# An antibody Fv against a DUF952 protein

The starting design was an antibody Fv modelled against a DUF952 domain-containing protein from Alphaproteobacteria. All structures and effects described here are unverified predictions from a structural model.

Target sequence: MITKLIYKIFTHEEWKNFQRKNFFFNSLDAESGFVHLSTKKQVEGTIKKYFFDQSILVLVSFKLADLKKNLKWEISRDGNLFPHFYGTLDIKKVYNFKIIRQSL

Starting design: VH: EVQLVESGGGLVQPGGSLRLSCAASGFTFSDYIMNWVRQAPGKGLEWVSYIYQNAAITYYADSVKGRFTISRDNAKNSLYLQMNSLRAEDTAVYYCARRLPRRLPRGRVKVSDYWGQGTLVTVSS VL: DIVMTQSPLSLPVTPGEPASISCRSSQSLLDIEDDNYLDWYLQKPGQSPQLLIYLGSDRASGVPDRFSGSGSGTDFTLKISRVEAEDVGVYYCMQKRDLRTFGQGTRLEIK

Here is the predicted structure of the unmutated complex.
């Protein structure tokens, strides 16, 4: 059985805060009213476009099944469907994570 | 009808404390991020603080960090601002404000913003 | 903090003529999903502020279509195609990409 995953891209400081507080919500997500998530196919493009100035990122995965009750797929301004989580991410739901190092 | 009513303003000496309240009605209060924004007499707007729906996530402007505490009681539909160590530069009308969550463009639900009428805080010897 | 700079700070306008207000941020406000995290507010004399434009270009509920927002990244413009007497007040831009910061305000007056 294939586990379907959904992703959140964290800055290094955001990842440290998430581990310390056991839940996550940043300023951007607060203004949006939901947590911005990405599919596997959306991750690379999102990093290149919006996180190019970060030397360290943390790619965190969650099981889609754990989030789906509060997950909505909504069209963004660029015309693509993005997963939006109407809730707060819980550290106990983290499936896996990967540190991404970028040359600036 | 959405209503936000601030109260608790008044005259206070420097170093004193005040607690502001904002009573909300006409919407599901617990679904919304709530803000305090202030405006010194004759001056521009200054964001003060906001609090997330679950009350555990708070943010402050540098000018008030350590002195002001935002809180909410979702059961009472109320937002609070505890202001300690008040200074003359804290003199302002304080507004309680609510923002609808973002909607994607392309014909989604229209966004509205609601502000109370404000409550005046005067910090003077 | 992200600094927001408005120009002009005072804008006298003849009724019926267009008006334009500039807002510049110290950092890009463009973020995830191509949204610009920039709002415009109007505070009419004696009133609380009211939202005009959100996310750079979207009009809030009830805002007349003579108001439009444009720009992206660090440079934003609010335009009023034909100024009316009821448009008098102070216009603020506000960034919401990282906390919130208002511009200094632009006072629009009828001359």
């Amino acid at each position: 059985m294939i586990t379907k995953l959904i992703y959140k891209i964290f800055t290094h400081e955001e990842w440290k805060n998430f581990q310390r507080k056991n839940f996550f919500f940043n300023s951007l997500d607060a203004e949006s009213g939901f947590v911005h998530l990405s599919t596997k196919k959306q991750v690379e493009g999102t990093i290149k476009k919006y996180f190019f100035d970060q030397s360290i990122l943390v790619l965190v995965s969650f099981k889609l099944a754990d989030l789906k009750k509060n997950l909505k797929w909504e069209i963004s301004r660029d015309g693509n469907l993005f997963p939006h989580f109407y809730g707060t991410l819980d550290i106990k739901k983290v499936y896996n994570f990967k540190i991404i190092r970028q040359s600036l | 009808e959405v209503q936000l009513v601030e109260s608790g303003g008044g005259l206070v000496q420097p170093g004193g404390s005040l607690r502001l309240s904002c009573a909300a009605s006409g919407f599901t209060f617990s679904d919304y991020i709530m803000n305090w924004v202030r405006q010194a007499p004759g001056k521009g707007l200054e964001w003060v603080s906001y609090i997330y729906q679950n009350a555990a996530i708070t943010y402050y402007a540098d000018s008030v960090k350590g002195r002001f505490t935002i809180s909410r009681d979702n059961a009472k539909n109320s937002l609070y601002l505890q202001m300690n160590s008040l200074r003359a530069e804290d003199t302002a009308v304080y507004y309680c404000a609510r923002r609808l969550p973002r909607r994607l463009p392309r014909g989604r639900v229209k966004v509205s913003d609601y502000w109370g009428q404000g409550t005046l805080v005067t910090v003077s010897s | 903090d992200i600094v927001m700079t408005q120009s002009p700070l005072s804008l006298p306008v003849t009724p019926g003529e267009p008006a334009s207000i500039s807002c510049r941020s110290s950092q890009s406000l463009l973020d995830i999903e191509d949204d610009n995290y920039l709002d415009w507010y109007l505070q009419k004399p004696g009133q609380s502020p009211q939202l005009l434009i959100y996310l750079g270009s979207d009009r809030a509920s009830g805002v007349p279509d003579r108001f439009s927002g444009s720009g992206s990244g660090t440079d934003f413009t609010l335009k009023i195609s034909r100024v009316e007497a009821e448009d008098v007040g102070v216009y603020y831009c506000m960034q919401k990409r990282d906390l919130r910061t208002f511009g200094q305000g632009t006072r629009l007056e009828i001359k």

H: and L: mark heavy- and light-chain residues, numbered sequentially along each chain; unprefixed residues belong to the target. Initially, CDR-L1 lay against Leu28, His36, Tyr50 and His84, with salt bridges to Lys49 and Arg77. CDR-H2 covered Phe23 and Phe25, and L:Arg100 paired with Glu31. Each candidate was made from, and compared with, the best design so far, the incumbent.

## 1. L:Tyr37

The first candidate had phenylalanine in place of L:Tyr37, which packed on Leu28 and hydrogen-bonded to Ser32. The mutation was predicted to be deleterious. No reliable pose emerged, suggesting that the hydroxyl helped position CDR-L1.

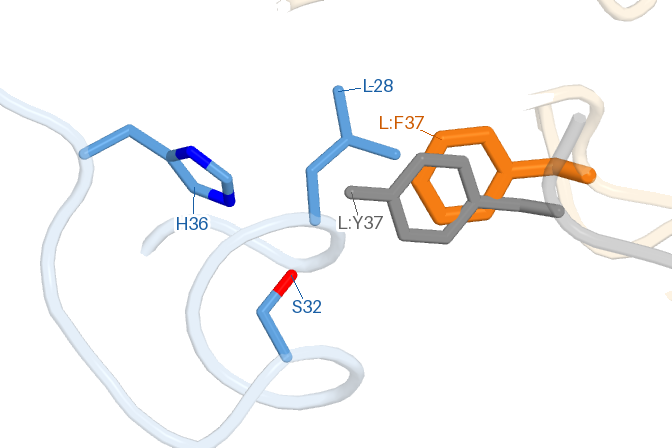
Phenylalanine (orange) in place of L:Tyr37 (gray), with target Leu28, Ser32 and His36 (blue). In every panel, a dashed line is a polar contact in that particular model; only those that persist from model to model count as bonds in the text.

## 2. H:Tyr50

Glutamine was tried in place of H:Tyr50, a CDR-H2 hydrogen-bond partner of Ser27. The calculation disfavored it. The model found no convincing placement; a flexible, polar amide may have lacked the nonpolar surface this site needed.

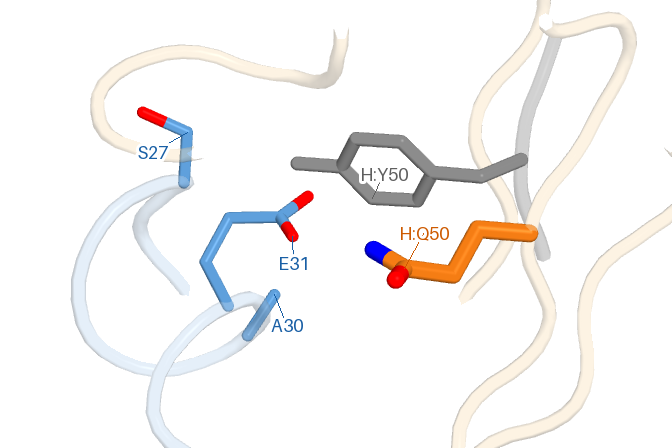
Glutamine in place of H:Tyr50, near Ser27, Ala30 and Glu31.

## 3. H:Arg102

In CDR-H3, phenylalanine went in place of H:Arg102, which rested on Ser32. The predicted effect was neutral, and arginine stayed. The ring touched both Glu31 and Ser32, so neither the charge nor the extra packing seemed decisive.

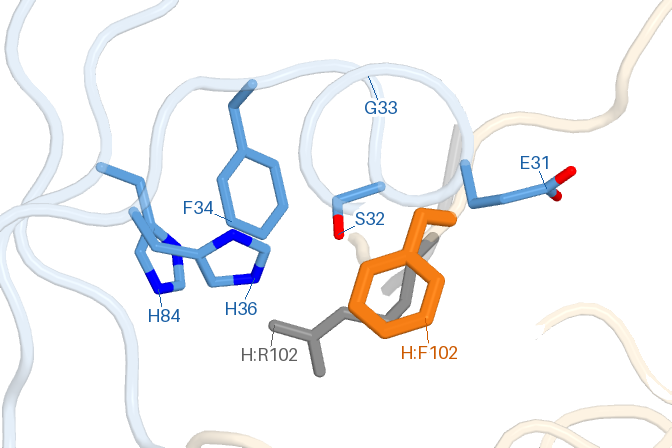
Phenylalanine in place of H:Arg102, near Glu31, Ser32 and Gly33.

## 4. H:Pro101 and H:Leu104

This candidate carried arginine in place of H:Pro101, which grazed Ser32 and Gly33, and methionine in place of H:Leu104, which grazed Glu74. The modelled interface improved, and both were kept.

In a shifted pose, H:Arg101 packed on Phe34, formed a salt bridge with Glu74 and hydrogen-bonded to Tyr86. H:Arg103 also paired with Glu74, while the methionine made no lasting contact. Charge complementarity is a plausible explanation, though neither mutation was tested alone.

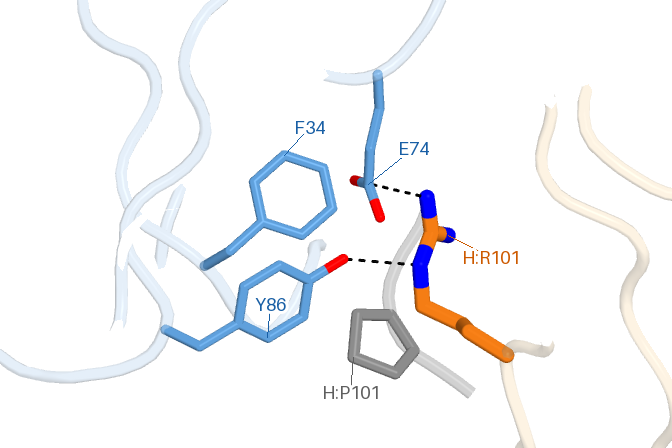
Arginine in place of H:Pro101, near Phe34, Glu74 and Tyr86, with the old binder overlaid on the new pose.

## 5. L:Asp31

Next came tyrosine in place of L:Asp31, which lay against Leu28. Predicted to be beneficial, it entered the incumbent. The tyrosine packed on both Leu28 and Tyr50, and its backbone hydrogen-bonded to the latter. An aromatic ring probably suited these hydrophobic neighbors better than a carboxylate.

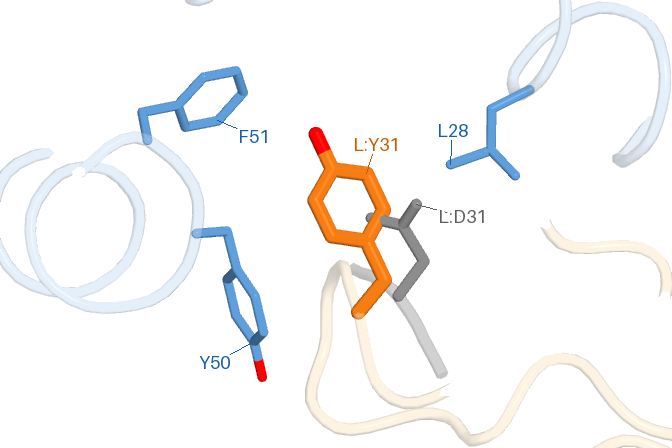
Tyrosine in place of L:Asp31, near Leu28, Tyr50 and Phe51.

## 6. H:Tyr52 and L:Glu33

Leucine in place of H:Tyr52 was combined with threonine in place of L:Glu33. The tyrosine touched Ala30 and Gly33 and hydrogen-bonded to the Gly87 backbone; the glutamate touched Ser76 and Phe82 and hydrogen-bonded to His84. The calculation strongly disfavored the pair. No dependable pose remained. Shortening either side chain could have removed an anchor.

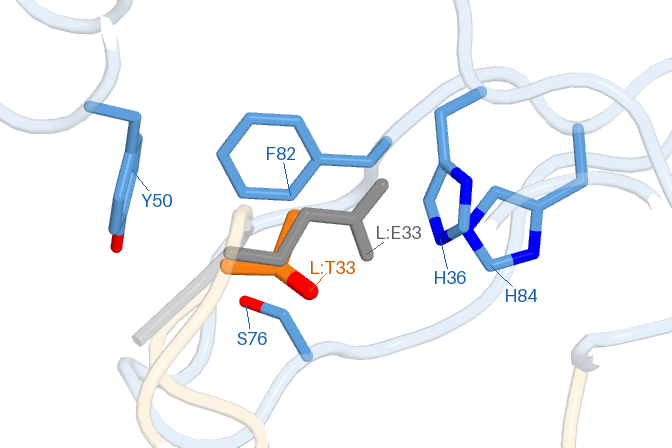
Threonine in place of L:Glu33, near Ser76, Phe82 and His84.

## 7. L:Asp34

Glycine was introduced in place of L:Asp34, which formed a salt bridge with Lys49, hydrogen-bonded to Tyr50 and touched Arg77. The calculation favored this mutation, and it was carried forward.

Of those contacts, only a backbone hydrogen bond to Tyr50 survived. However, the L:Glu33 backbone now bonded to Ser76, and L:Asp35 exchanged its Arg77 salt bridge for a bond to that residue's backbone. Glycine's flexibility may have let the loop settle more comfortably.

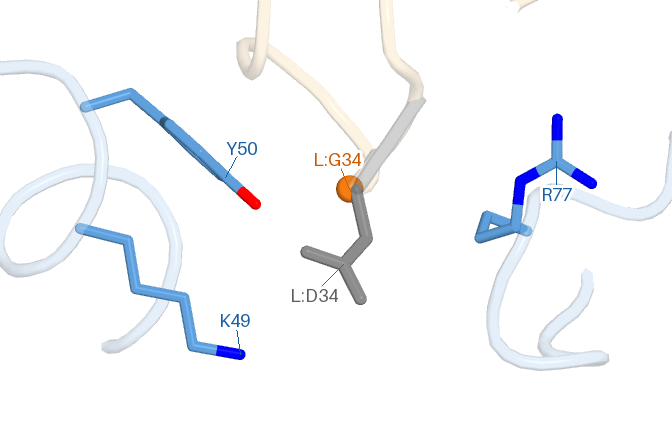
Glycine in place of L:Asp34, near Lys49, Tyr50 and Arg77.

## 8. H:Arg99 and L:Tyr37

Here glutamine stood in place of H:Arg99, which brushed Glu31, and arginine in place of L:Tyr37, which packed on Leu28. The modelled interface deteriorated. Glutamine made no stable contact, and although the new arginine still met Leu28, the pose moved and H:Tyr50 lost Ser27, Ala30 and Glu31. Either mutation could have been responsible.

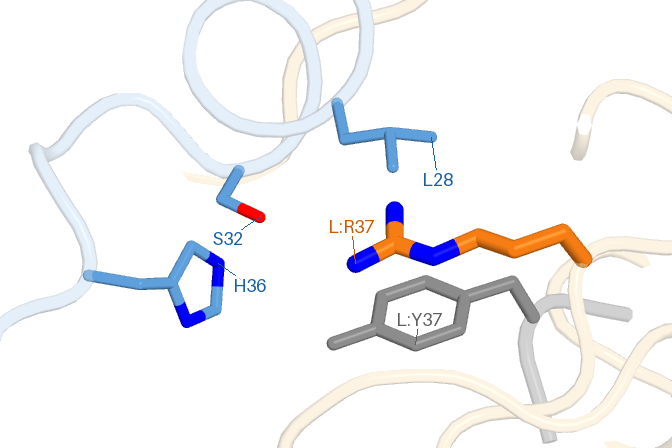
Arginine in place of L:Tyr37, near Leu28, Ser32 and His36.

## 9. H:Gly107 and L:Asp98

The mutations were alanine in place of H:Gly107, which shared a backbone-to-backbone hydrogen bond with Ile75, and serine in place of L:Asp98, which skimmed Ser27. Together they were predicted to be highly deleterious. Neither new residue held a contact, and the Fv shifted. Alanine may have disturbed the backbone pairing, but serine's share could not be separated.

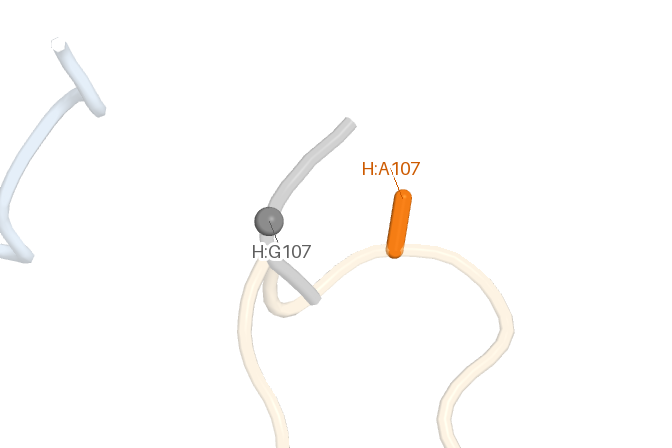
Alanine in place of H:Gly107, with the old binder overlaid on the new pose.

## 10. H:Arg108

Glycine was tested in place of H:Arg108, which had only slight contact with Ile75. This was disfavored by the calculation. The glycine had no persistent partner, and the pose changed, taking H:Ile33 off Glu31. So small an initial contact does not explain the result; arginine may have supported the loop's shape.

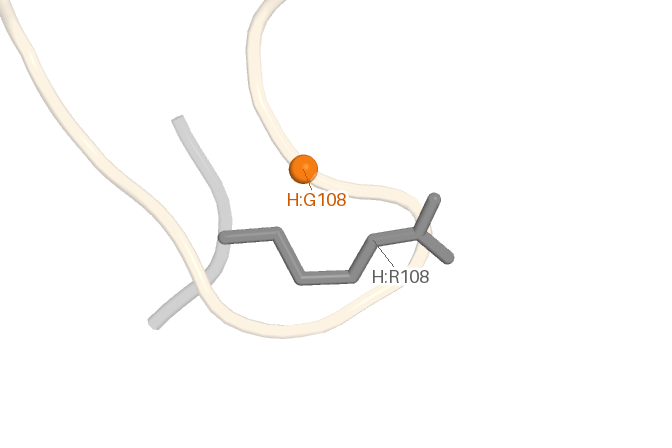
Glycine in place of H:Arg108, with the old binder overlaid on the new pose.

## 11. L:Tyr31

Threonine went in place of L:Tyr31, which contacted Leu28 and Tyr50. The modelled interface deteriorated. Threonine kept Leu28 but lost both the packing and the backbone hydrogen bond with Tyr50, presumably being too short to span the two residues.

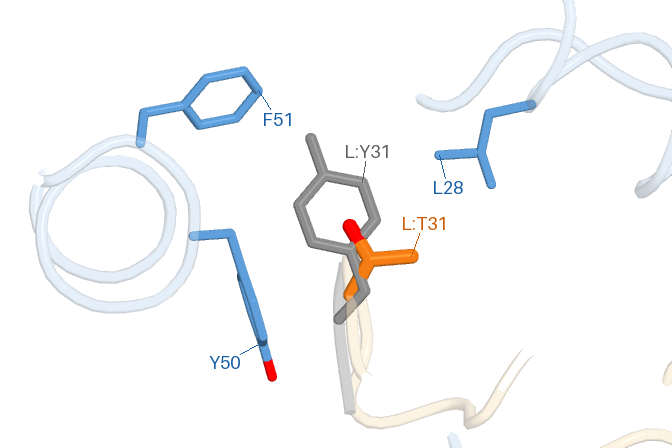
Threonine in place of L:Tyr31, near Leu28, Tyr50 and Phe51.

## 12. L:Tyr37

This candidate had glycine in place of L:Tyr37, still resting on Leu28. The prediction was deleterious. Glycine hardly reached Leu28, and the Fv moved. With phenylalanine also disfavored, the position seemed to need both tyrosine's bulk and its hydroxyl.

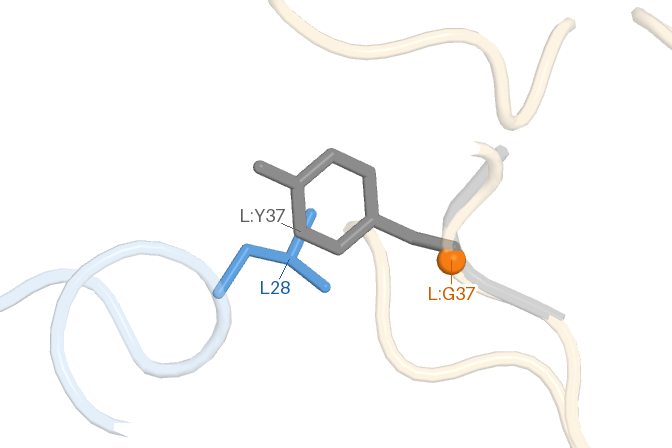
Glycine in place of L:Tyr37, near Leu28, with the old binder overlaid on the new pose.

## 13. H:Arg106 and L:Ile32

Phenylalanine was put in place of both H:Arg106, which grazed Ile75 and Leu81, and L:Ile32, which packed on Leu28, His36 and Phe51. The modelled interface deteriorated sharply.

H:Phe106 only brushed Ile75. L:Phe32 added contacts with Thr46 and Tyr50, but CDR-L1 lost its hydrogen bonds to Ser76 and the Arg77 backbone. The larger ring may have displaced the loop, although losing the arginine could also have mattered.

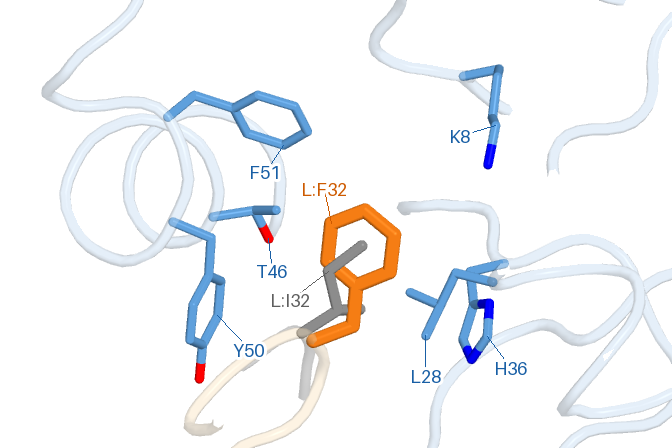
Phenylalanine in place of L:Ile32, near Leu28, His36, Thr46, Tyr50 and Phe51.

## 14. H:Tyr50

Leucine was tried in place of H:Tyr50, which now packed on Ala30 and Glu31 and hydrogen-bonded to the Ser27 backbone. It was predicted to be beneficial and joined the incumbent. Leucine kept the packing without the hydrogen bond, and L:Ile32 regained contact with Tyr50. Given glutamine's earlier result, nonpolar fit probably mattered more here than hydrogen bonding.

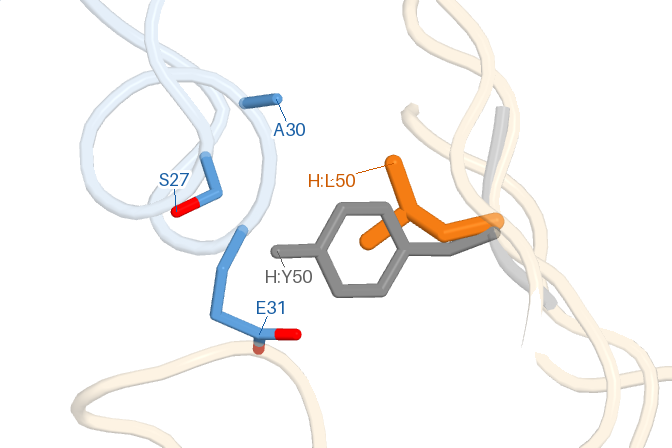
Leucine in place of H:Tyr50, near Ser27, Ala30 and Glu31.

## 15. L:Tyr31

Valine was introduced in place of L:Tyr31, which packed on Leu28 and Tyr50. The calculation weighed heavily against it. Valine touched only Leu28, and a change of pose pulled H:Leu50 off Ala30 and Glu31. Like aspartate and threonine, it apparently lacked the reach to pack on Tyr50, so hydrophobicity alone seemed insufficient.

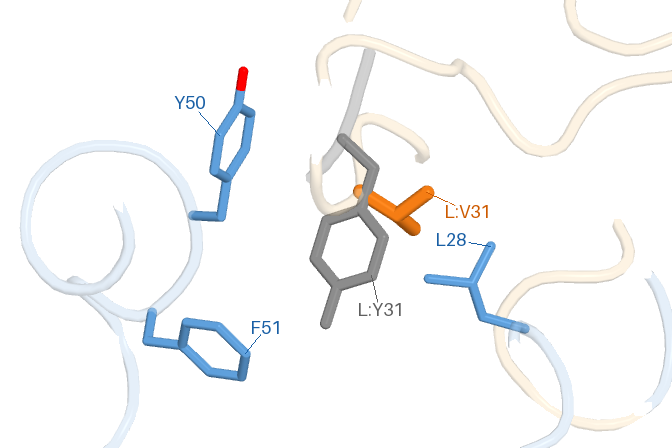
Valine in place of L:Tyr31, near Leu28, Tyr50 and Phe51.

## 16. H:Gly107

Serine went in place of H:Gly107, the backbone partner of Ile75. The mutation was predicted to be severely deleterious. That hydrogen bond vanished, and the Fv shifted. This single change echoed the alanine-containing candidate, suggesting that the loop needed a conformation, or a close approach, available only to glycine.

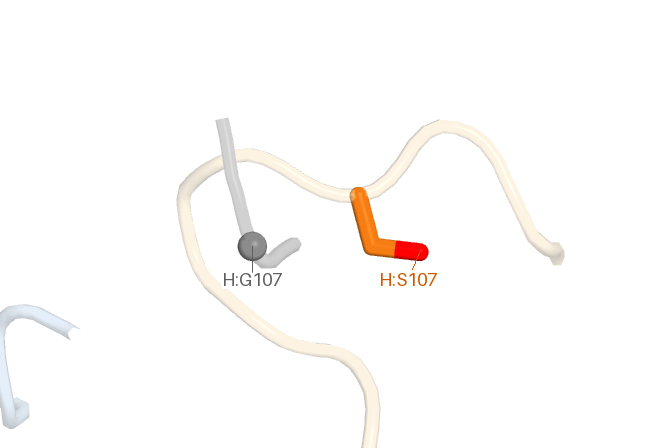
Serine in place of H:Gly107, with the old binder overlaid on the new pose.

## The final design

Candidate 14 was the best overall. It carried H:Leu50, H:Arg101, H:Met104, L:Tyr31 and L:Gly34, and was strongly favored over the start, with a confidently modelled interface.

Final design: VH: EVQLVESGGGLVQPGGSLRLSCAASGFTFSDYIMNWVRQAPGKGLEWVSLIYQNAAITYYADSVKGRFTISRDNAKNSLYLQMNSLRAEDTAVYYCARRLRRRMPRGRVKVSDYWGQGTLVTVSS VL: DIVMTQSPLSLPVTPGEPASISCRSSQSLLYIEGDNYLDWYLQKPGQSPQLLIYLGSDRASGVPDRFSGSGSGTDFTLKISRVEAEDVGVYYCMQKRDLRTFGQGTRLEIK

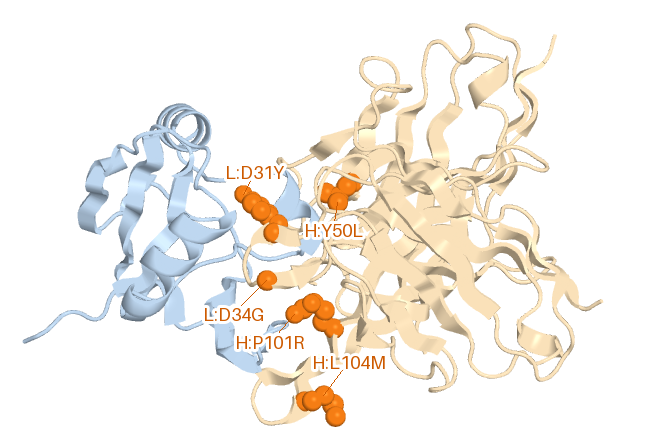
The final complex, with the target pale blue, the binder pale orange and side chains differing from the start as orange spheres.

## What the predictions favor

Around Leu28, His36, Tyr50 and Phe51, the predictions favor a large aromatic at L:31 and tyrosine at L:37, with glycine at L:34. At Ala30 and Glu31, they favor nonpolar leucine at H:50, while L:Arg100 supplies a salt bridge. Along the Glu74–Ile75 strand, they favor glycine at H:107 for backbone pairing, and the preferred design offers arginines at H:101 and H:103 to Glu74 and Tyr86.

L:Ile32, L:Glu33 and H:Tyr52 also carry the modelled interface and appear worth retaining, though they were changed only in paired mutations. The predictions argue against short side chains at L:31, glutamine at H:50, replacing L:Tyr37, adding a side chain at H:107 and removing the one at H:108.